# Designing a minibinder against a bacterial four-helix bundle protein

An isoleucine on one of the target's helices sat at the center of the binding site, with a hydrophobic patch around it and acidic side chains along the edges. The target was a bacterial four-helix bundle protein, possibly one domain of a larger chain, and the binder was a 71-residue minibinder.

Target sequence: MRKSNFRDLQIWEKSKVLCVDLYRLCQTFPAEERFGLISQIQRAAVSVPTNIAEGHGRSSYSEFCRFLFISLGSAQELETLLIIAFDLGYVDEISTFIDRLQELNKMISSLISKLKPAT

Starting binder sequence: MKKKYQKILKRFIKELDKLIKDNDGDVSLSEALRFMVKFLSKLKKNGEIDKKEKKVIARILFKYVMKKFGQ

The two are predicted to dock like this:
């Protein structure tokens, strides 16, 4: 098995940058959302790169795929949470974040397909 | 809270309870939030609420979902 650093993975780098950007976005939200919407966005945002990194450190491709599915689910949850933020009026524009999440979803799904045994 | 919003909340609760029942109680917070987003989208598309009302209703429904499913 090649022993690249998980930091060499594009999906990790892009999701980490997105995570930081979402933390900065949340700074503009009302303080009453600290334990509501902000907490949910930050948890989901952190989950994407951390599960990519965790899966990369596993001994089998099957286990890597399992963690990639968790990251994919968190990225999809972020899309819902951003729509909620938009509906609440906390963000005027979310299309750039949605596009970044959709790109991540495609990249993660593609990697999962390459790692799964042929059926 | 406005009677209109109370009626919408009651309708949302009824539909969410049906979703939960249809899935044998197996509905996650993420699934409930996705359902809420779709519900709000339908109300707006059908002309039942405007942009300002959507903000108010979204907060009411979000608080309800977070209380029921959240931590």
């Amino acid at each position: 098995m090649r022993k690249s650093n998980f930091r060499d993975l594009q999906i990790w780098e892009k999701s980490k940058v997105l995570c930081v950007d979402l933390y900065r976005l949340c700074q503009t939200f009302p303080a009453e959302e600290r334990f509501g919407l902000i907490s949910q966005i930050q948890r989901a945002a952190v989950s994407v790169p951390t599960n990519i990194a965790e899966g990369h450190g596993r001994s089998s491709y099957s286990e890597f795929c399992r963690f990639l599915f968790i990251s994919l689910g968190s990225a999809q949850e972020l899309e819902t949470l951003l729509i909620i933020a938009f509906d609440l009026g906390y963000v005027d524009e979310i299309s750039t974040f949605i596009d970044r999440l959709q790109e991540l979803n495609k990249m993660i799904s593609s990697l999962i397909s390459k790692l799964k045994p042929a059926t | 809270m406005k009677k209109k919003y109370q009626k919408i909340l009651k309708r949302f609760i009824k539909e969410l309870d049906k979703l939960i029942k249809d899935n044998d109680g197996d509905v996650s917070l993420s699934e409930a939030l996705r359902f809420m987003v779709k519900f709000l989208s339908k109300l707006k598309k059908n002309g039942e609420i405007d942009k300002k009302e959507k903000k108010v209703i979204a907060r009411i429904l979000f608080k309800y979902v977070m209380k029921k499913f959240g931590q």

All structures and outcomes here were computed, not measured, and real binding may differ.

In the starting design, Leu33, Met36 and Val37 on binder helix 2 and Phe62 on helix 3 surrounded that isoleucine, the target's Ile84. The binder's Lys54 and Arg59 formed salt bridges with the target's Asp87 and Glu33, respectively. Each candidate was made from the running best and compared with it.

## The helix 3 face

The first candidate changed binder methionine 66 to asparagine, and computed binding went down. Met66, on helix 3, had rested against the target's Gln40, and the shorter, polar asparagine hydrogen-bonded to it instead. The binder's Lys55 also lost contact with the target's Leu88. An exposed hydrogen bond competes with water and may not have repaid the lost packing.

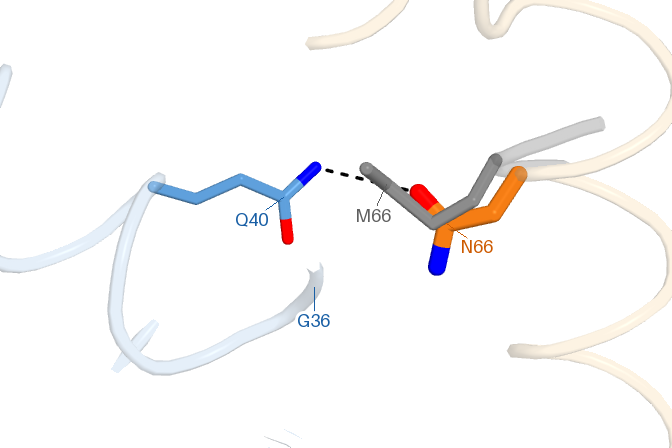
Methionine 66 to asparagine near the target's Gly36 and Gln40, with the old side chain gray, the new one orange and target residues blue. Throughout, dashed lines are the polar contacts of just the one model drawn; a bond that most other predictions lack is treated as absent in the text.

Changing arginine 59 to tyrosine and phenylalanine 62 to lysine was predicted to weaken binding greatly. Arg59 had paired with the target's Glu33 and hydrogen-bonded to Tyr90, whereas tyrosine turned to the target's Glu32 and Leu88. Lys62 took over the salt bridge and touched Leu88, but gave up the ring's contacts with the target's Leu37 and Ile84. Uncovering that hydrophobic surface was a plausible cost, though the edits were not separated.

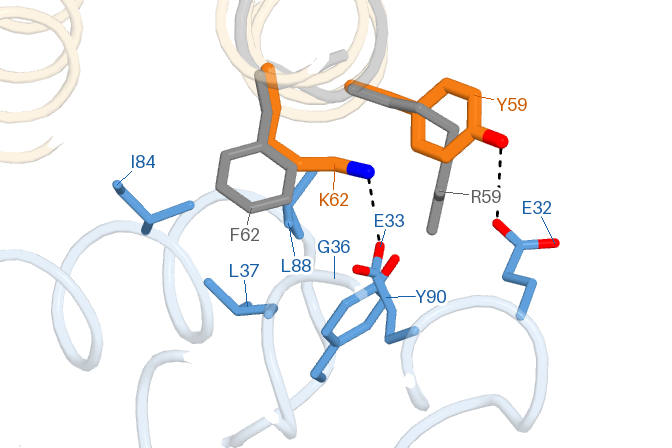
Arginine 59 to tyrosine and phenylalanine 62 to lysine, with target residues including Glu32, Glu33, Leu37 and Ile84.

With lysine 54 to arginine and phenylalanine 62 to tyrosine, computed binding went up. Arg54 kept the lysine's packing and salt bridge with the target's Asp87. Tyr62 stayed on the target's Ile84, added packing against Glu33 and Leu88, and hydrogen-bonded to Glu33 and the backbone of Leu37. A ring with a hydroxyl seemed well suited to this boundary between oily and polar surface, although neither edit was tested alone.

Elsewhere, binder Ser30 traded packing for a hydrogen bond with the target's Glu77, and binder Val37 reached the target's Thr80. The binder's Lys55 and Arg59 let go of the target's Leu88 and Tyr90, respectively. Both edits were carried forward.

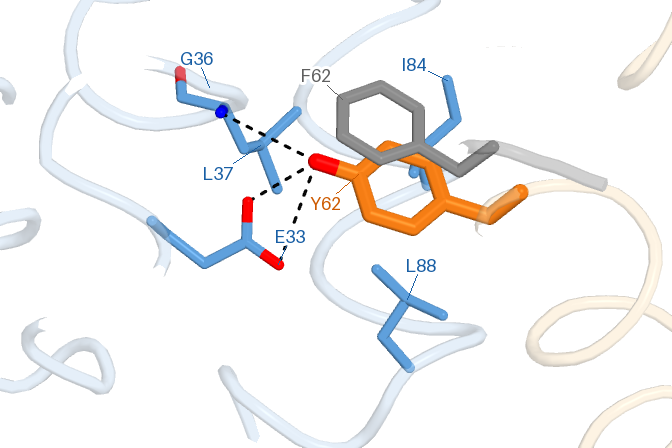
Phenylalanine 62 to tyrosine among the target's Glu33, Gly36, Leu37, Ile84 and Leu88.

## The surface around the target's Ile84

The next candidate combined leucine 33 to phenylalanine with tyrosine 62 to arginine, and computed binding fell sharply. Both original binder residues had lain against the target's Ile84. The variant could not be placed on the target reliably, leaving no new contacts to interpret and no way yet to tell the edits apart.

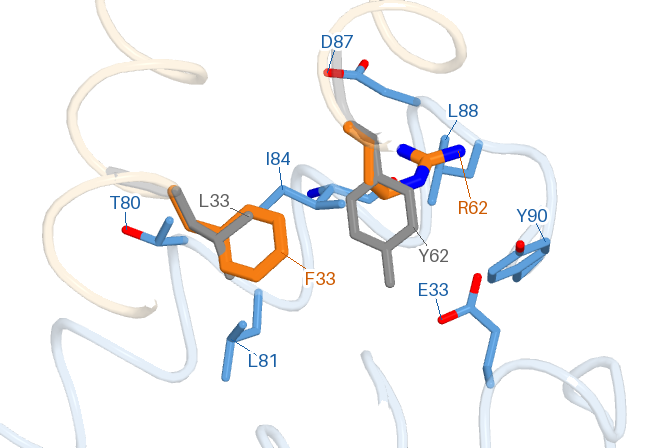
Tyrosine 62 to arginine and leucine 33 to phenylalanine, overlaid on the earlier design's pose near the target's Glu33, Leu81, Ile84 and Leu88.

Leucine 33 to phenylalanine by itself was predicted to strengthen binding. From helix 2, leucine had reached only the target's Ile84, while the larger ring covered Leu81 as well. The binder's Tyr62 also gained packing against the target's Leu37, so the hydrophobic center was probably filled more completely. This pointed to Arg62 as the likely problem in the preceding candidate. The Phe33 design became the running best.

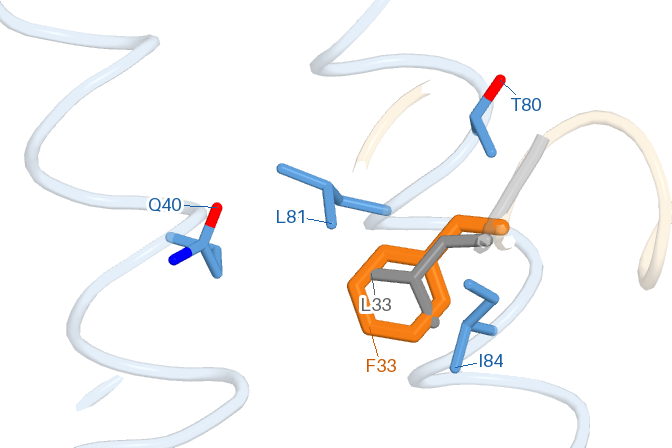
Leucine 33 to phenylalanine beside the target's Gln40, Thr80, Leu81 and Ile84.

Binder valine 37 to isoleucine, together with tyrosine 62 to isoleucine, brought a large drop in computed binding. Val37 had sat against the target's Thr80, Ile83 and Ile84, and Tyr62 had supplied both packing and hydrogen bonds. No dependable arrangement of the complex emerged. Isoleucine adds bulk to valine but lacks tyrosine's reach and hydroxyl, so either edit could have contributed.

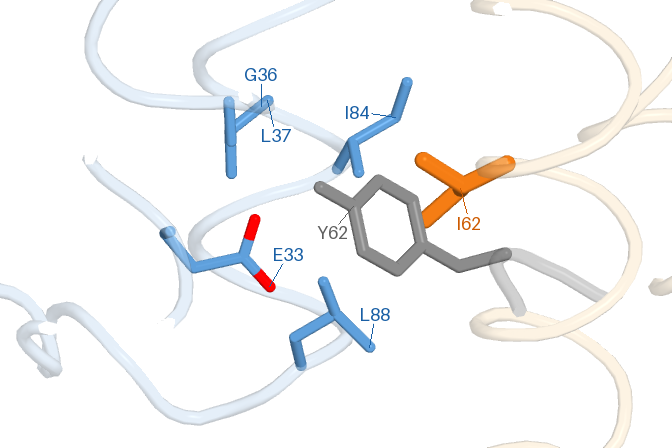
Tyrosine 62 to isoleucine with the target's Glu33, Gly36, Leu37, Ile84 and Leu88.

Computed binding went down when phenylalanine 33 to leucine was paired with glutamine 71 to methionine. Leu33 kept the target's Ile84 but lost Leu81, and binder Tyr62 no longer packed against the target's Leu37. At the binder's C-terminus, residue 71 only grazed the target's Phe35 in either form. The reversal at position 33 was the likelier cause, as it undid the contacts that phenylalanine had brought.

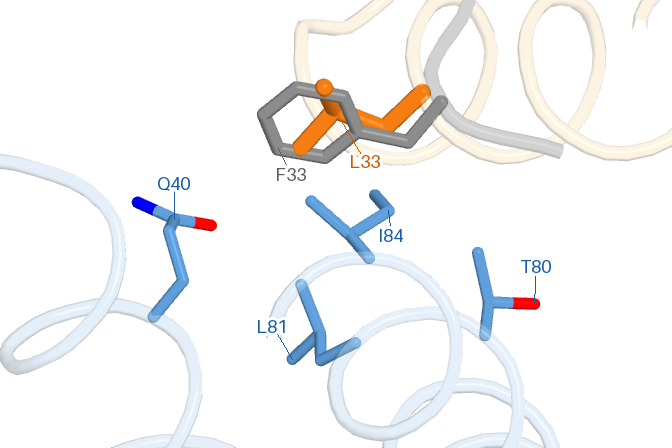
Phenylalanine 33 to leucine near the target's Gln40, Thr80, Leu81 and Ile84.

Leucine 29 to tyrosine, combined with phenylalanine 33 to leucine, was predicted to weaken binding substantially. Tyr29, on helix 2, leaned on the target's Gln40 just as leucine had. Contact with the target's Leu81 again disappeared, and binder Tyr62 lost both its packing and its backbone hydrogen bond with the target's Leu37. The steeper decline than in the preceding candidate suggested that the bulkier Tyr29 disturbed the fit further.

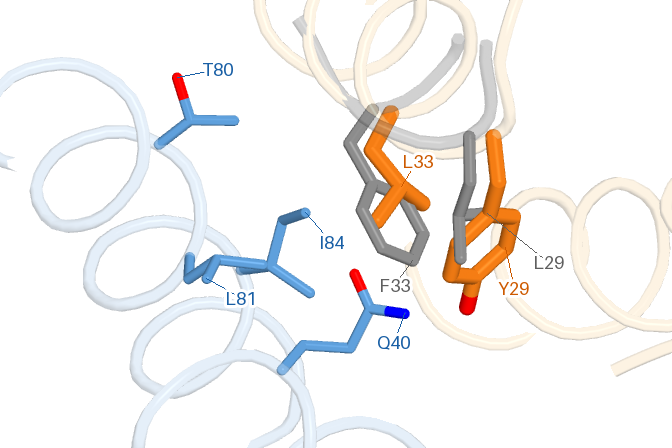
Phenylalanine 33 to leucine and leucine 29 to tyrosine, facing the target's Gln40, Thr80, Leu81 and Ile84.

## The rim of the interface

Methionine 66 to aspartate sent computed binding far down. In the running best, Met66 only brushed the target's Gly36, and aspartate made no lasting contact. So small a change in contacts did not explain the result. A negative charge may have been unwelcome near this acidic site, and aspartate, like the asparagine tried earlier, supports a helix less well than methionine.

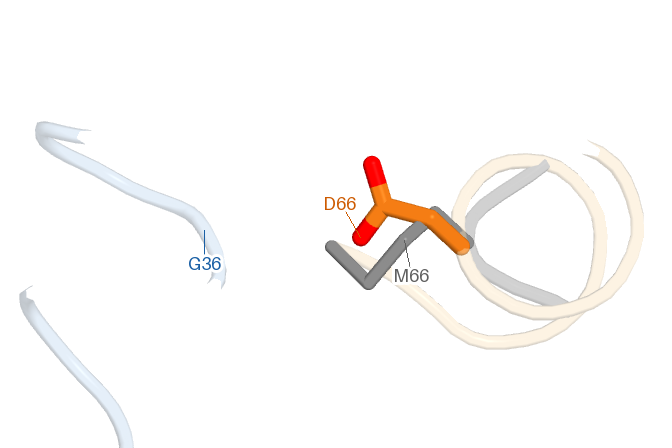
Methionine 66 to aspartate beside the target's Gly36.

Arginine 34 to lysine left computed binding about the same. Both side chains, on binder helix 2, made only glancing contact with the target's Thr80. The edit preserved a positive charge at a peripheral position, which probably explained its lack of effect. It was not kept.

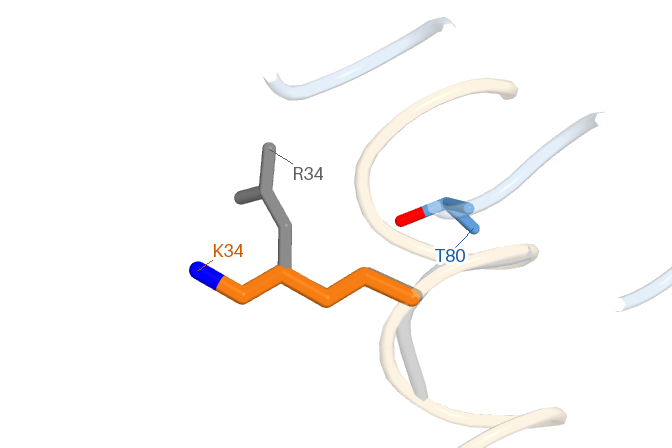
Arginine 34 to lysine beside the target's Thr80.

A candidate carrying alanine 58 to methionine and arginine 59 to phenylalanine was predicted to weaken binding. Ala58, on helix 3, had fitted against the target's Asp87, and methionine extended that contact to Ile84 and Leu88. Arg59 by then hydrogen-bonded to the backbone of the target's Leu88, whereas phenylalanine could only pack against that residue. The extra hydrophobic contact may not have offset the lost bond and charge, or methionine may have crowded a tight spot.

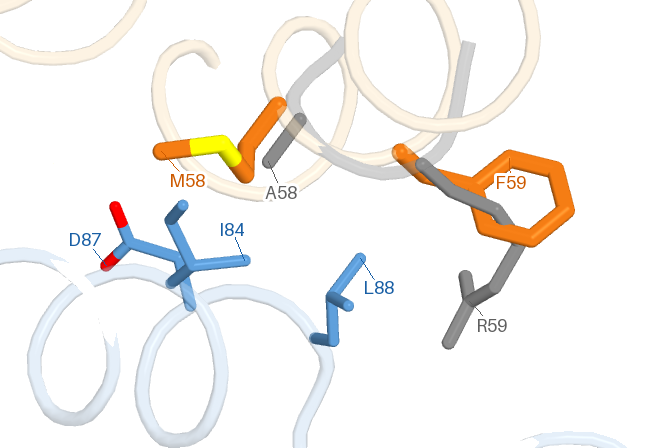
Alanine 58 to methionine and arginine 59 to phenylalanine against the target's Ile84, Asp87 and Leu88.

For alanine 58 to glutamate with arginine 59 to tyrosine, computed binding went down steeply. The prediction gave no trustworthy placement, so nothing could be said about what replaced the contacts with the target's Asp87 and Leu88. In the earlier arrangement, glutamate would have faced Asp87 just as a neighboring positive charge was removed, making repulsion a reasonable guess.

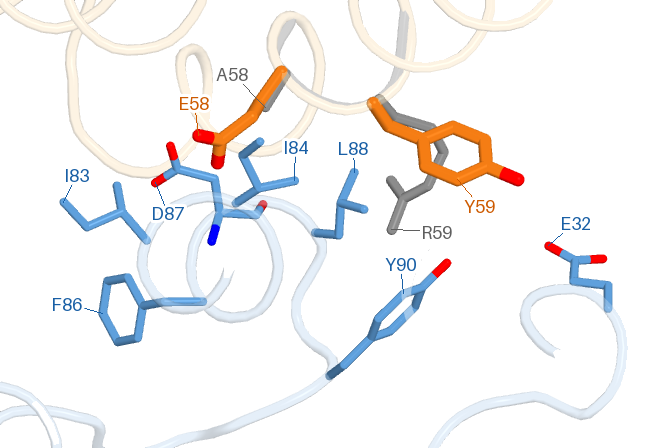
Alanine 58 to glutamate and arginine 59 to tyrosine, overlaid on the earlier design's pose near the target's Ile84, Asp87 and Leu88.

## The center of the interface

Changing binder phenylalanine 33 to valine and valine 37 to tyrosine was predicted to weaken binding severely. The original pair had covered the target's Thr80, Leu81, Ile83 and Ile84, and the variant's position on the target was uncertain. Moving the bulk one turn along helix 2 may have left a gap over Leu81 and a clash near Ile83.

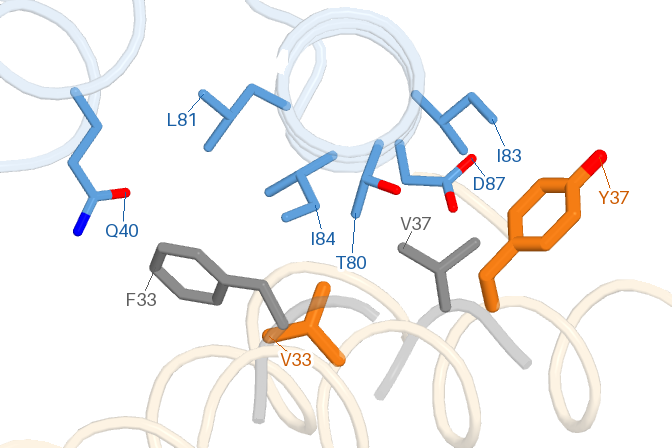
Valine 37 to tyrosine and phenylalanine 33 to valine, with target residues including Thr80, Leu81, Ile83 and Ile84.

Tyrosine 62 to isoleucine, made alone, caused a large fall in computed binding. Tyrosine had linked the target's Glu33, Leu37, Ile84 and Leu88, and with isoleucine no convincing complex was found. Hydrophobicity alone was apparently not enough without the ring's shape and hydroxyl. This edit was sufficient to account for the earlier double-isoleucine result, which left the effect of binder Ile37 unknown.

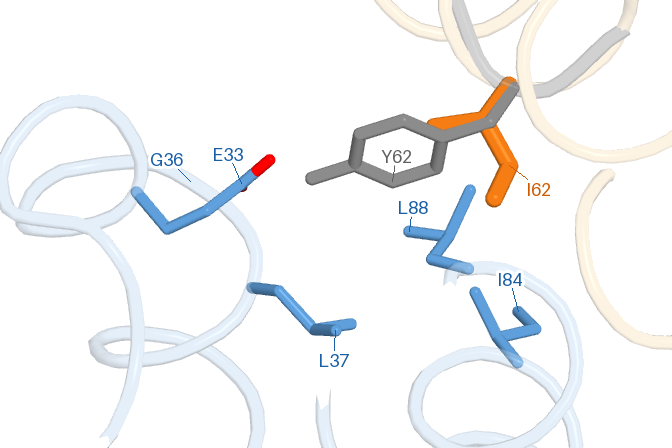
Tyrosine 62 to isoleucine, overlaid on the earlier design's pose among the target's Glu33, Leu37, Ile84 and Leu88.

## The flanks at the target's Glu77, Asp87 and Gln40

Computed binding rose with serine 30 to methionine and lysine 44 to arginine, both on helix 2. Ser30 had touched only the target's Glu77, while the longer methionine also lay along Thr80 and Leu81. Binder residue 44 had no persistent target contact in either form, and binder Arg59 gained packing against the target's Leu88. The wider coverage made Met30 the more plausible contributor, though it was not isolated. Both edits entered the running best.

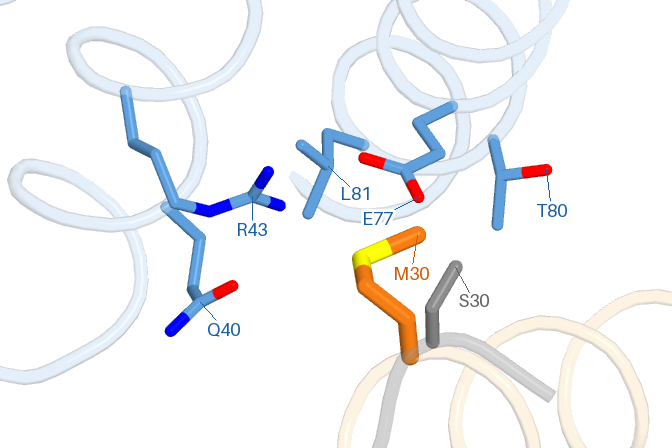
Serine 30 to methionine with the target's Gln40, Arg43, Glu77, Thr80 and Leu81.

Arginine 54 to phenylalanine, along with arginine 59 to serine, was predicted to weaken binding by a wide margin. These helix 3 arginines had provided the salt bridge to the target's Asp87 and the hydrogen bond to the backbone of Leu88. The variant had no well-defined place on the target. Removing both positive charges opposite an acidic edge was a likely reason, with each edit's share unknown.

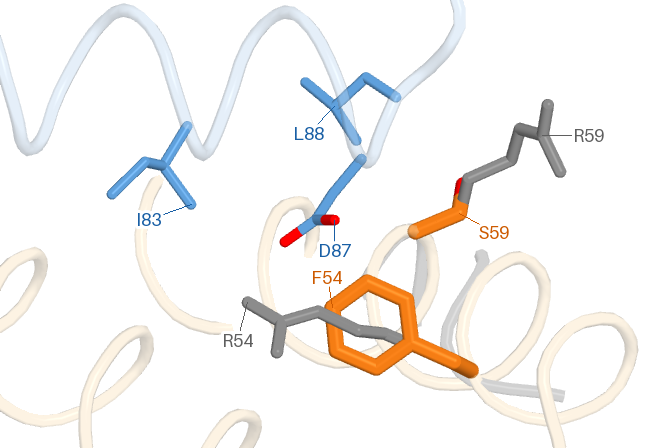
Arginine 54 to phenylalanine and arginine 59 to serine, overlaid on the earlier design's pose near the target's Ile83, Asp87 and Leu88.

After methionine 30 to tyrosine, computed binding went down. Tyrosine retained the contacts with the target's Glu77 and Thr80 but lost Leu81. Reach and flexibility seemed to matter more than bulk here, since neither the short serine nor the rigid ring had touched that leucine.

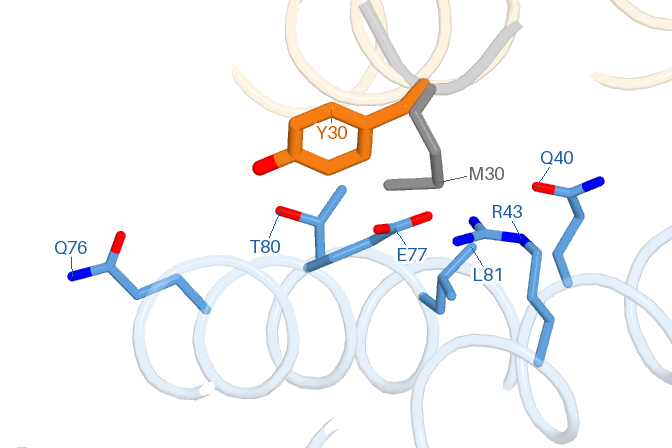
Methionine 30 to tyrosine, with target residues including Gln76, Glu77, Thr80 and Leu81.

With binder leucine 29 to serine and methionine 36 to proline, computed binding dropped heavily. Leu29 had rested on the target's Gln40 and Met36 on Ile84, and the variant could not be positioned with any certainty. Serine offers little packing surface, and proline lacks the backbone NH needed within a helix, so helix 2 itself may have been distorted.

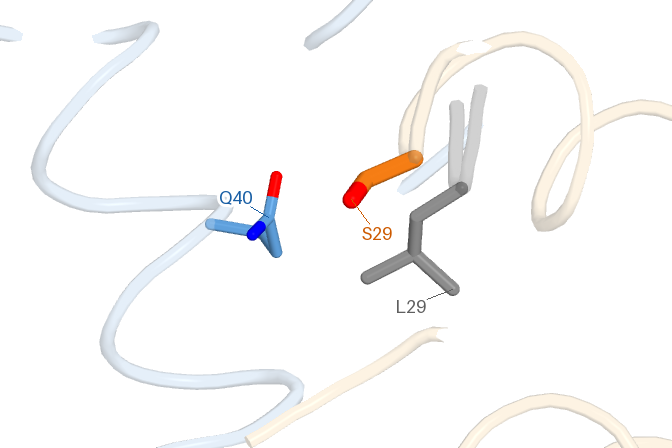
Leucine 29 to serine beside the target's Gln40.

## The whole interface

The best design overall carried serine 30 to methionine, leucine 33 to phenylalanine, lysine 44 to arginine, lysine 54 to arginine and phenylalanine 62 to tyrosine. Its computed binding was far stronger than the starting design's, and its interface was predicted with confidence.

Final binder sequence: MKKKYQKILKRFIKELDKLIKDNDGDVSLMEAFRFMVKFLSKLRKNGEIDKKERKVIARILYKYVMKKFGQ

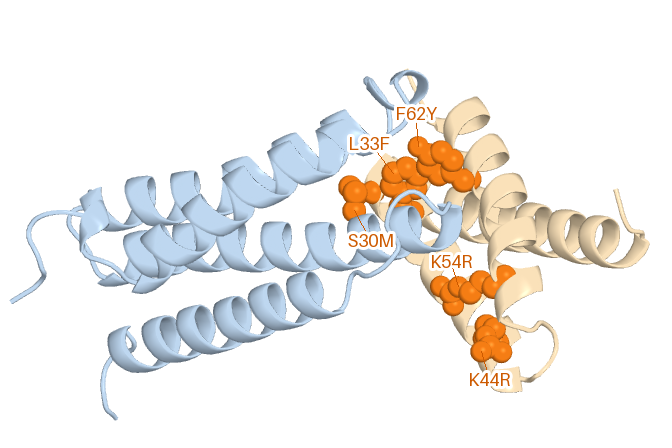
The final complex, with the target pale blue, the binder pale orange and the side chains that differ from the start as orange spheres.

The predictions favored close hydrophobic cover over the target's Leu81 and Ile84. On binder helix 2, this meant an aromatic ring at position 33 and a long, flexible side chain at 30, supported by Leu29, Met36 and Val37. On helix 3, they favored tyrosine at 62, whose ring lay on the target's Leu37, Ile84 and Leu88 while the residue also hydrogen-bonded to Glu33 and the Leu37 backbone. Along the edge at the target's Asp87 and Leu88, the preferred designs had positive side chains at binder positions 54 and 59, with a small alanine at 58.

Among single edits, the predictions disfavored isoleucine at binder position 62, tyrosine at 30, and asparagine or aspartate at 66. Evidence from paired edits was less specific, but it argued against a charged residue at 62, a smaller one at 33, tyrosine at 29 or 37, an acid facing the target's Asp87, loss of the helix 3 arginines, and proline within helix 2.